Client: My target is a DUF2935 domain-containing protein from Brevibacillus, possibly just one domain of it: MEKYWDVMRGMIGLSTTCGEAIELLHERLHQNQIHEMAYLMADIADACNQLEKSTGMISPFLLKDNRLEELTKFRTEILEKLVGAFEQLDQVLAIQVLSSQMIPLQKEWQEEMTRTVVPHVLS

My starting design is a 66-residue minibinder: VNFLTKEEKIALFDKAGGEAAEIGKKFVTRMDDVAEKYEPSKDPKVIEYRARLQEQTIALDDIVNN

Here is the predicted structure of the unmutated complex.
């Protein structure tokens, strides 16, 4: 029981940092710095993969009408587009995917996580 | 600041096993292959977020696996 609360708290913290890192990535890509951002993008991808793994672990403790699994699947699909853009050094595509898909989805994921998990962690 | 190597990242995913681990290893390998071709950012803010991301990713993985 205590382990699942720690997982949920870790997920909230990592997701917050991930969202901030995504915004930083977006800002730096507008400054033509895609070459310098590959390691940051790699660390963002690592964090997202860990969040996907952790989401499956906490599934029994989530509200039954939650969208976390659906949103996590969308995030993985968007990550594929971002990784592909970095492989081609396509800064325009990377910016477009970040602004139109990744940033809005990450915000939705964090809001859904807060809605479904926070009542259990705080209670 | 010491960042994880590619091999250390792969080891994190191997503990999970299954489809999720294989998907995770694919993204990590692809991005590390891209990143190896270029100089990492020397921007202190980028370095800070890289360190925070890795620290939090490792910590969460430890909780999940223990």
């Amino acid at each position: 029981m205590e382990k699942y609360w720690d997982v949920m708290r870790g997920m909230i913290g990592l997701s917050t940092t991930c969202g901030e890192a995504i915004e930083l990535l977006h800002e730096r890509l507008h400054q033509n710095q895609i070459h310098e951002m590959a390691y940051l993008m790699a660390d963002i991808a690592d964090a997202c993969n860990q969040l996907e793994k952790s989401t499956g672990m906490i599934s029994p403790f989530l509200l039954k009408d939650n969208r976390l699994e659906e949103l996590t699947k969308f995030r993985t699909e968007i990550l594929e587009k971002l990784v592909g853009a970095f492989e081609q050094l396509d800064q325009v595509l990377a910016i477009q995917v970040l602004s139109s898909q990744m940033i809005p989805l990450q915000k939705e994921w964090q809001e859904e996580m807060t809605r479904t998990v926070v009542p259990h962690v705080l209670s | 600041v010491n960042f994880l190597t590619k091999e250390e990242k792969i080891a994190l995913f191997d503990k999970a096993g299954g489809e999720a681990a294989e998907i995770g290893k694919k993204f990590v390998t692809r991005m590390d292959d891209v990143a190896e071709k270029y100089e990492p950012s020397k921007d202190p803010k980028v370095i800070e977020y890289r360190a925070r991301l890795q620290e939090q990713t490792i910590a969460l993985d430890d909780i999940v696996n223990n």

How does it sit?

Consultant: The structures and effects described here are computed predictions, plausible but unverified by measurement. The binder has three helices. The third runs along the target, with Y49, L53 and L60 covering a stretch from target L24 to V7. The second sets F27 against target L79 and M31 against target M41 and F86. The first contributes less, including salt bridges from K9.

Client: What do K9I and E39N do together?

Consultant: They are predicted to be neutral. Binder K9 gives up salt bridges to target D43 and D46, and isoleucine only grazes the latter. Binder loop position 39 stays marginal either way. The starting design remains the best design so far.

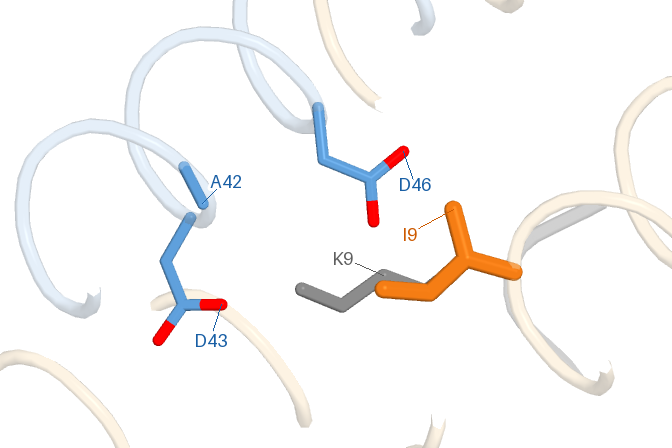
Binder edit K9I beside target A42, D43 and D46, with the old side chain gray, the new one orange and target residues blue. Each close-up shows one of several predicted models, with close polar atoms joined by dashes; the text follows the consensus of the predictions, so the two can differ.

Client: And K9Y with R50K?

Consultant: The modelled interface is about as good as before. Binder Y9 rests against target D46 in place of the salt bridges. In helix 3, K50 keeps arginine's bridge to target D43 and its contact with target Y39 and L40, as suits another long, positive side chain. Neither edit is kept.

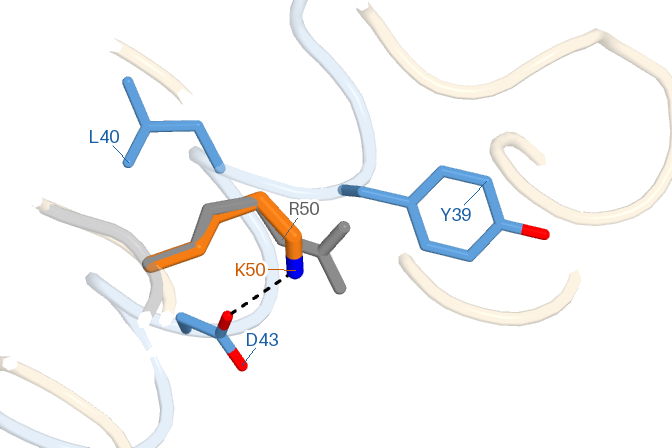
Binder edit R50K with target Y39, L40 and D43.

Client: What about M31L and D61F?

Consultant: The modelled interface improves, making this the best design so far. Binder L31 loses target A38 but stays against M41, A42, V83 and F86, a nonpolar patch that may suit the less flexible leucine. In helix 3, F61 gives up a salt bridge to target K53 and hardly reaches the target. Either edit could be responsible, and both carry forward.

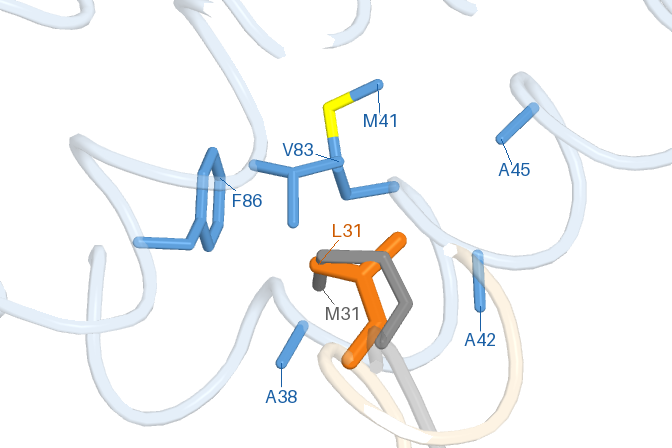
Binder edit M31L among target M41, A42, V83 and F86.

Client: How does a variant with T57V and I58L fare?

Consultant: The predicted effect is positive, and both helix 3 edits join the best design so far. Binder T57 lay against target Q50, while valine also reaches target L14, D46 and A47. Replacing a hydroxyl with a methyl plausibly suits this partly nonpolar spot. Binder position 58 has no lasting target contact before or after, though an indirect contribution remains possible.

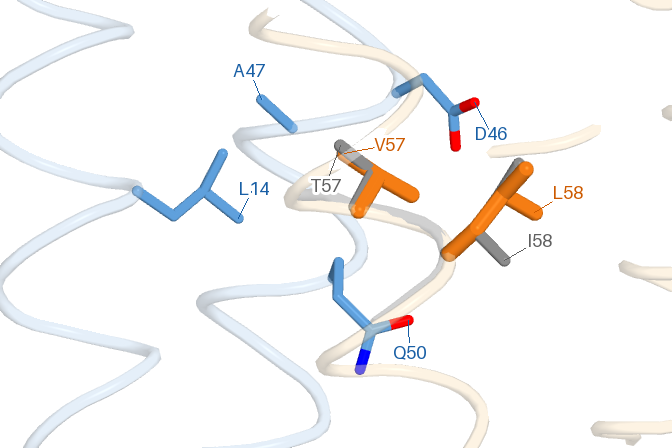
Binder edits T57V and I58L with target L14, D46, A47 and Q50.

Client: What happens with R52D and V64N?

Consultant: The pair is predicted to be neutral and is left behind. Binder position 52 loses its salt bridge to target E20. Near the end of helix 3, N64 gives up contact with target V7 but forms hydrogen bonds to target Q50 and S54. The gains and losses may offset each other.

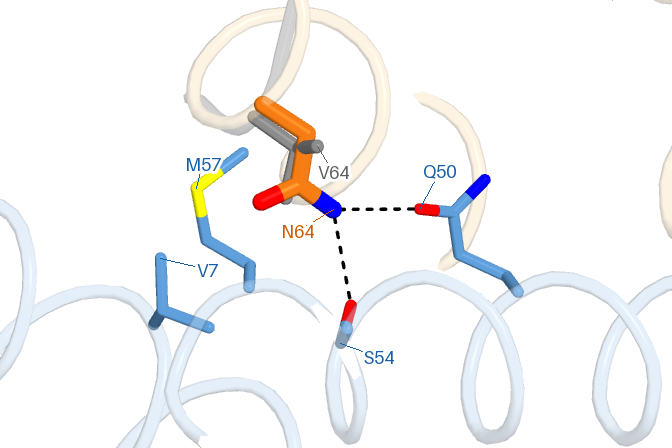
Binder edit V64N near target V7, Q50, S54 and M57.

Client: And A21S with Y49L?

Consultant: The prediction hardly moves, so neither is kept. Binder position 21 only skims the target either way. In helix 3, L49 loses tyrosine's hydrogen bond to target E20 and contact with target T17, yet still covers target E20, A21 and L24. That coverage may be enough.

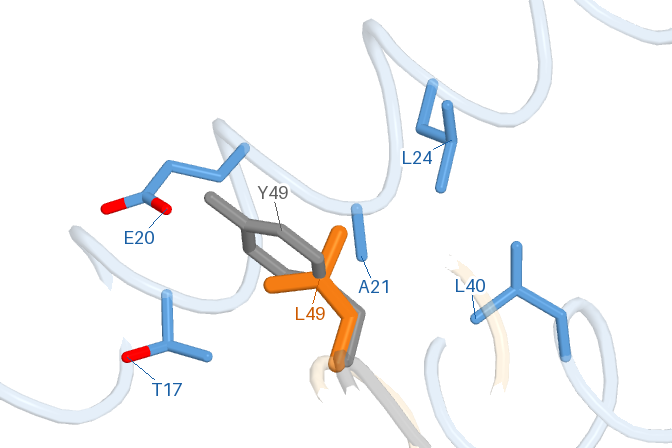
Binder edit Y49L against target T17, E20, A21 and L24.

Client: What does the binder edit D43L do alone?

Consultant: It is predicted to be neutral and is not adopted. This loop residue loses its salt bridge to target R28, which leucine merely brushes. The bridge seems dispensable, perhaps because water competes for both charges.

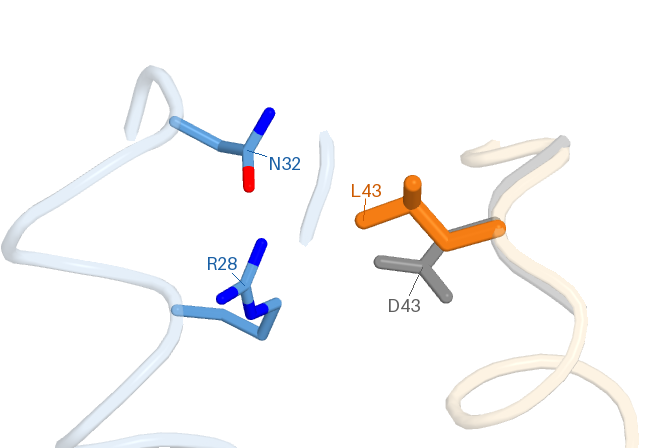
Binder edit D43L near target R28 and N32.

Client: How about D32M?

Consultant: It is predicted to be beneficial and becomes part of the best design so far. This helix 2 position touches target Y39 before and after, but methionine probably makes a better partner for an aromatic ring. It also removes a negative charge facing an acidic target helix. Elsewhere, binder K9 regains a salt bridge to target D46.

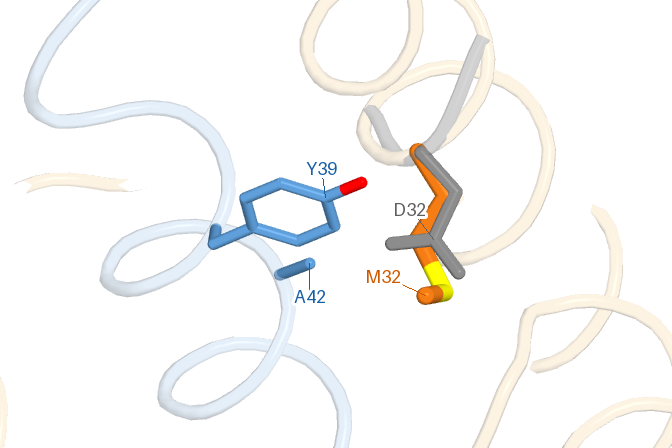
Binder edit D32M beside target Y39 and A42.

Client: What about A35V with Y38A?

Consultant: The modelled interface deteriorates sharply, and both are dropped. Binder V35 meets the same target residues as alanine, A38 and Y39, with more bulk. Binder position 38 trades its ring contact with target H35 for a backbone hydrogen bond to target Y39. Binder V28 also comes away from target A45 and D46, so valine may be wedging helix 2 outward, though the missing tyrosine could matter too.

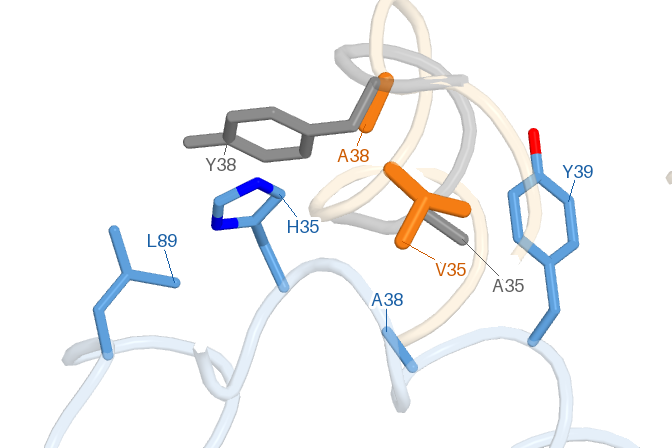
Binder edits A35V and Y38A with target H35, A38, Y39 and L89.

Client: What is the effect of Q56N?

Consultant: Its predicted effect is negligible, so glutamine stays. The shorter amide in helix 3 has less contact with target T17, but still hydrogen-bonds to it and lies against target L14.

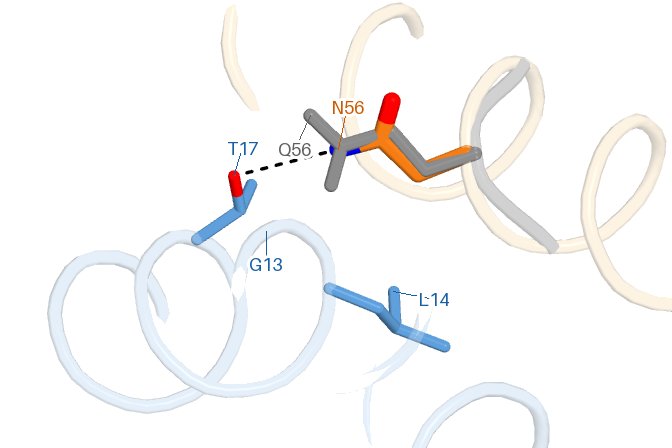
Binder edit Q56N beside target G13, L14 and T17.

Client: And F27I?

Consultant: The modelled interface holds level, and the edit is not kept. Isoleucine retains target E80 and V83 but lacks the ring's reach to target T76 and L79. A smaller nonpolar side chain appears sufficient at this helix 2 position.

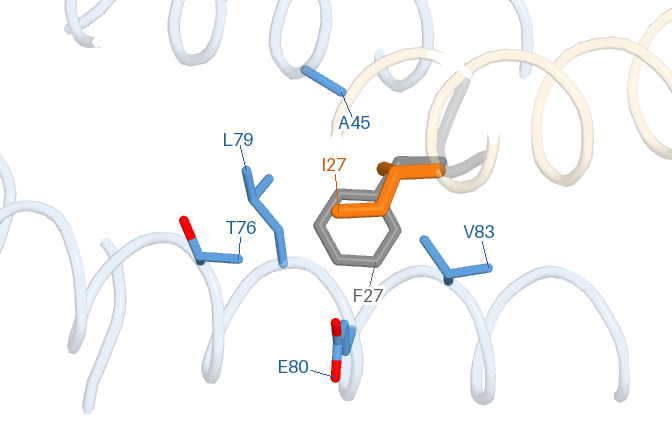
Binder edit F27I with target T76, L79, E80 and V83.

Client: How do R30K and R50I fare together?

Consultant: They are predicted to be deleterious, so both arginines stay. Binder K30 still touches target V83 and E87 but loses the salt bridges to target E80 and E87. Binder I50 keeps target Y39 and L40 but cannot pair with target D43. Lost charge pairing is a likely cause, although the cost cannot be assigned to either edit.

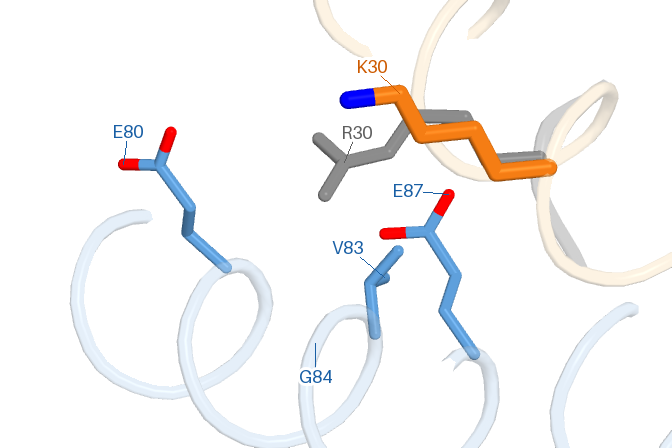
Binder edit R30K near target E80, V83 and E87.

Client: What about A35L and F61N?

Consultant: The predicted effect is strongly negative, and neither carries forward. Binder L35 stays against target A38 and Y39, and binder N61 adds a hydrogen bond to target K53. However, binder V28 again loses target A45 and D46, and binder L31 loses target F86. Both variants that enlarge position 35 thus loosen helix 2, which suggests crowding, though neither isolates that edit.

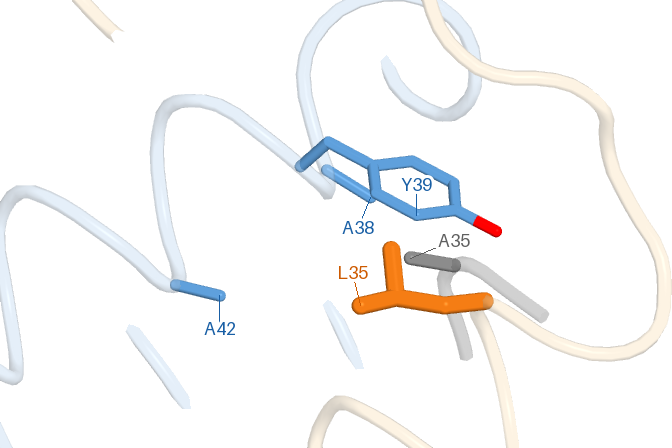
Binder edit A35L against target A38, Y39 and A42.

Client: And F13N with V64L?

Consultant: The modelled interface deteriorates, so the pair is set aside. In helix 1, N13 replaces ring contact with target N49 by hydrogen bonds to target D46 and N49. Binder L64 keeps valine's partners, target V7, S54 and M57. Meanwhile, binder A20 loses its hold on target N49 and E52. Removing the ring may be the cost, but the contacts do not settle it.

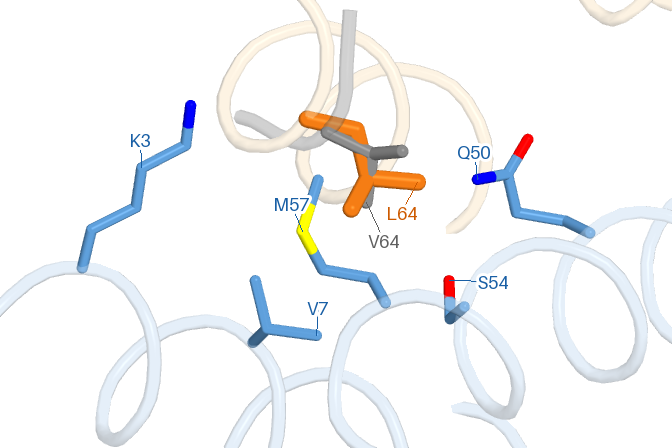
Binder edit V64L with target V7, S54 and M57.

Client: What does V64F do by itself?

Consultant: It is predicted to be neutral, and valine stays. Phenylalanine meets the same target V7, S54 and M57. This tolerance of bulk hints that F13N is the costlier edit in the previous variant.

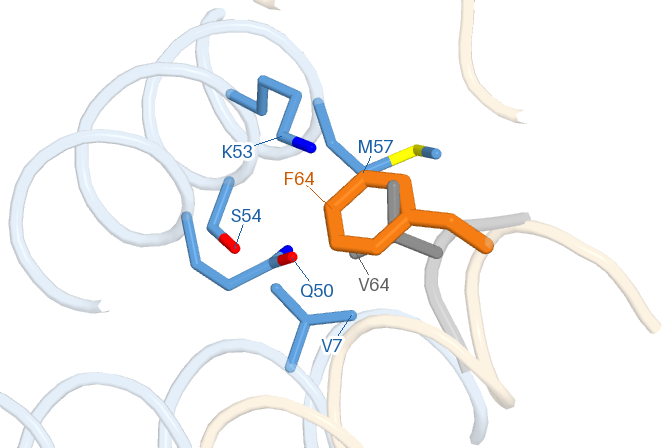
Binder edit V64F beside target V7, S54 and M57.

Client: How about A20N?

Consultant: There is no clear predicted change, so it is not adopted. Asparagine keeps the backbone hydrogen bond to target N49, adds a hydrogen bond to target E52 and reaches target K53. Binder F13 loses contact with target N49, possibly cancelling the gain.

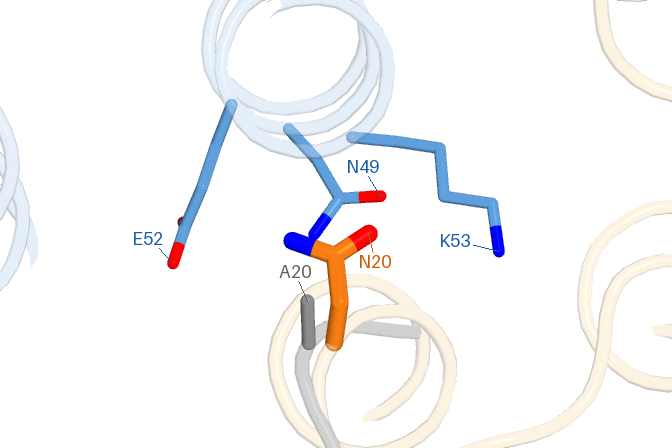
Binder edit A20N near target N49, E52 and K53.

Client: What happens with F13Y and F27E?

Consultant: Together they are predicted to be neutral, and neither is kept. Binder Y13 retains a ring against target N49 and hydrogen-bonds to target D46 and N49. Binder E27 keeps target V83, loses target T76 and L79, and puts a negative charge near target E80. That looks unfavorable, and the contacts do not clearly explain why it is tolerated.

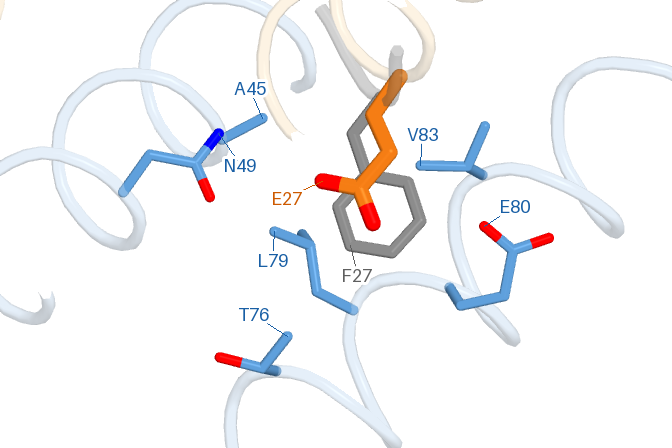
Binder edit F27E with target T76, L79, E80 and V83.

Client: And F13Y alone?

Consultant: The modelled interface neither improves nor deteriorates, so phenylalanine stays. Tyrosine lies against target D46 and N49 and hydrogen-bonds to the former. With no evident benefit alone, it is probably not masking a large penalty from F27E.

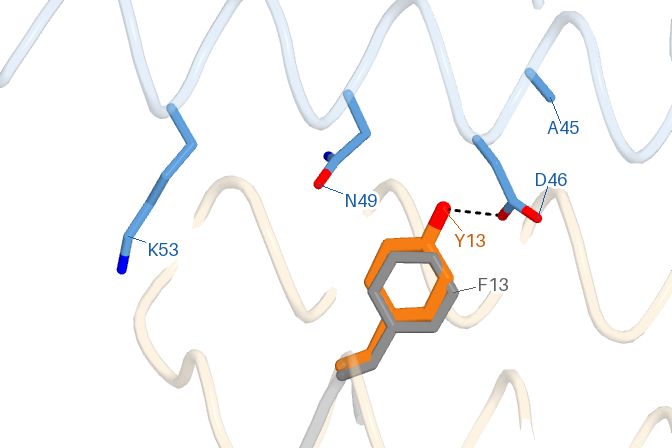
Binder edit F13Y beside target D46 and N49.

Client: Which design comes out best overall?

Consultant: The one carrying M31L, D32M, T57V, I58L and D61F. Its interface is confidently modelled and predicted to be far better than the starting one: VNFLTKEEKIALFDKAGGEAAEIGKKFVTRLMDVAEKYEPSKDPKVIEYRARLQEQVLALFDIVNN

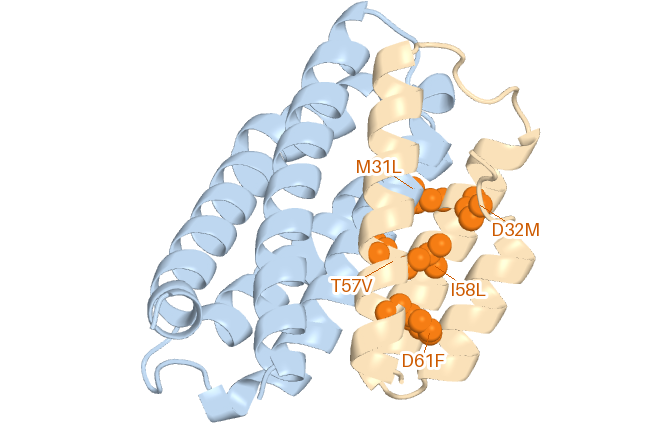
The whole final complex, with the target pale blue, the binder pale orange and side chains that differ from the start as orange spheres.

Client: So what does this target want from a binder?

Consultant: The predictions favor nonpolar contact from binder helices 2 and 3. Methionine at 32, against target Y39, has the most direct support. Leucine at 31, by target M41 and F86, and valine at 57, by target L14 and A47, each belong to a beneficial pair. Binder L53 and L60 also make broad contact, though no variant tests them.

Around that core, the predictions favor small alanine at binder position 35, an aromatic ring at 13, and salt bridges from arginine at 30 and arginine or lysine at 50. Binder positions 9, 27, 43, 49, 52, 56 and 64 appear more forgiving, and extra hydrogen bonds bring no reliable gain. On the evidence of paired edits, the predictions argue against enlarging binder A35, trimming binder Y38, removing the ring at 13, or giving up the salt bridges at 30 and 50 together.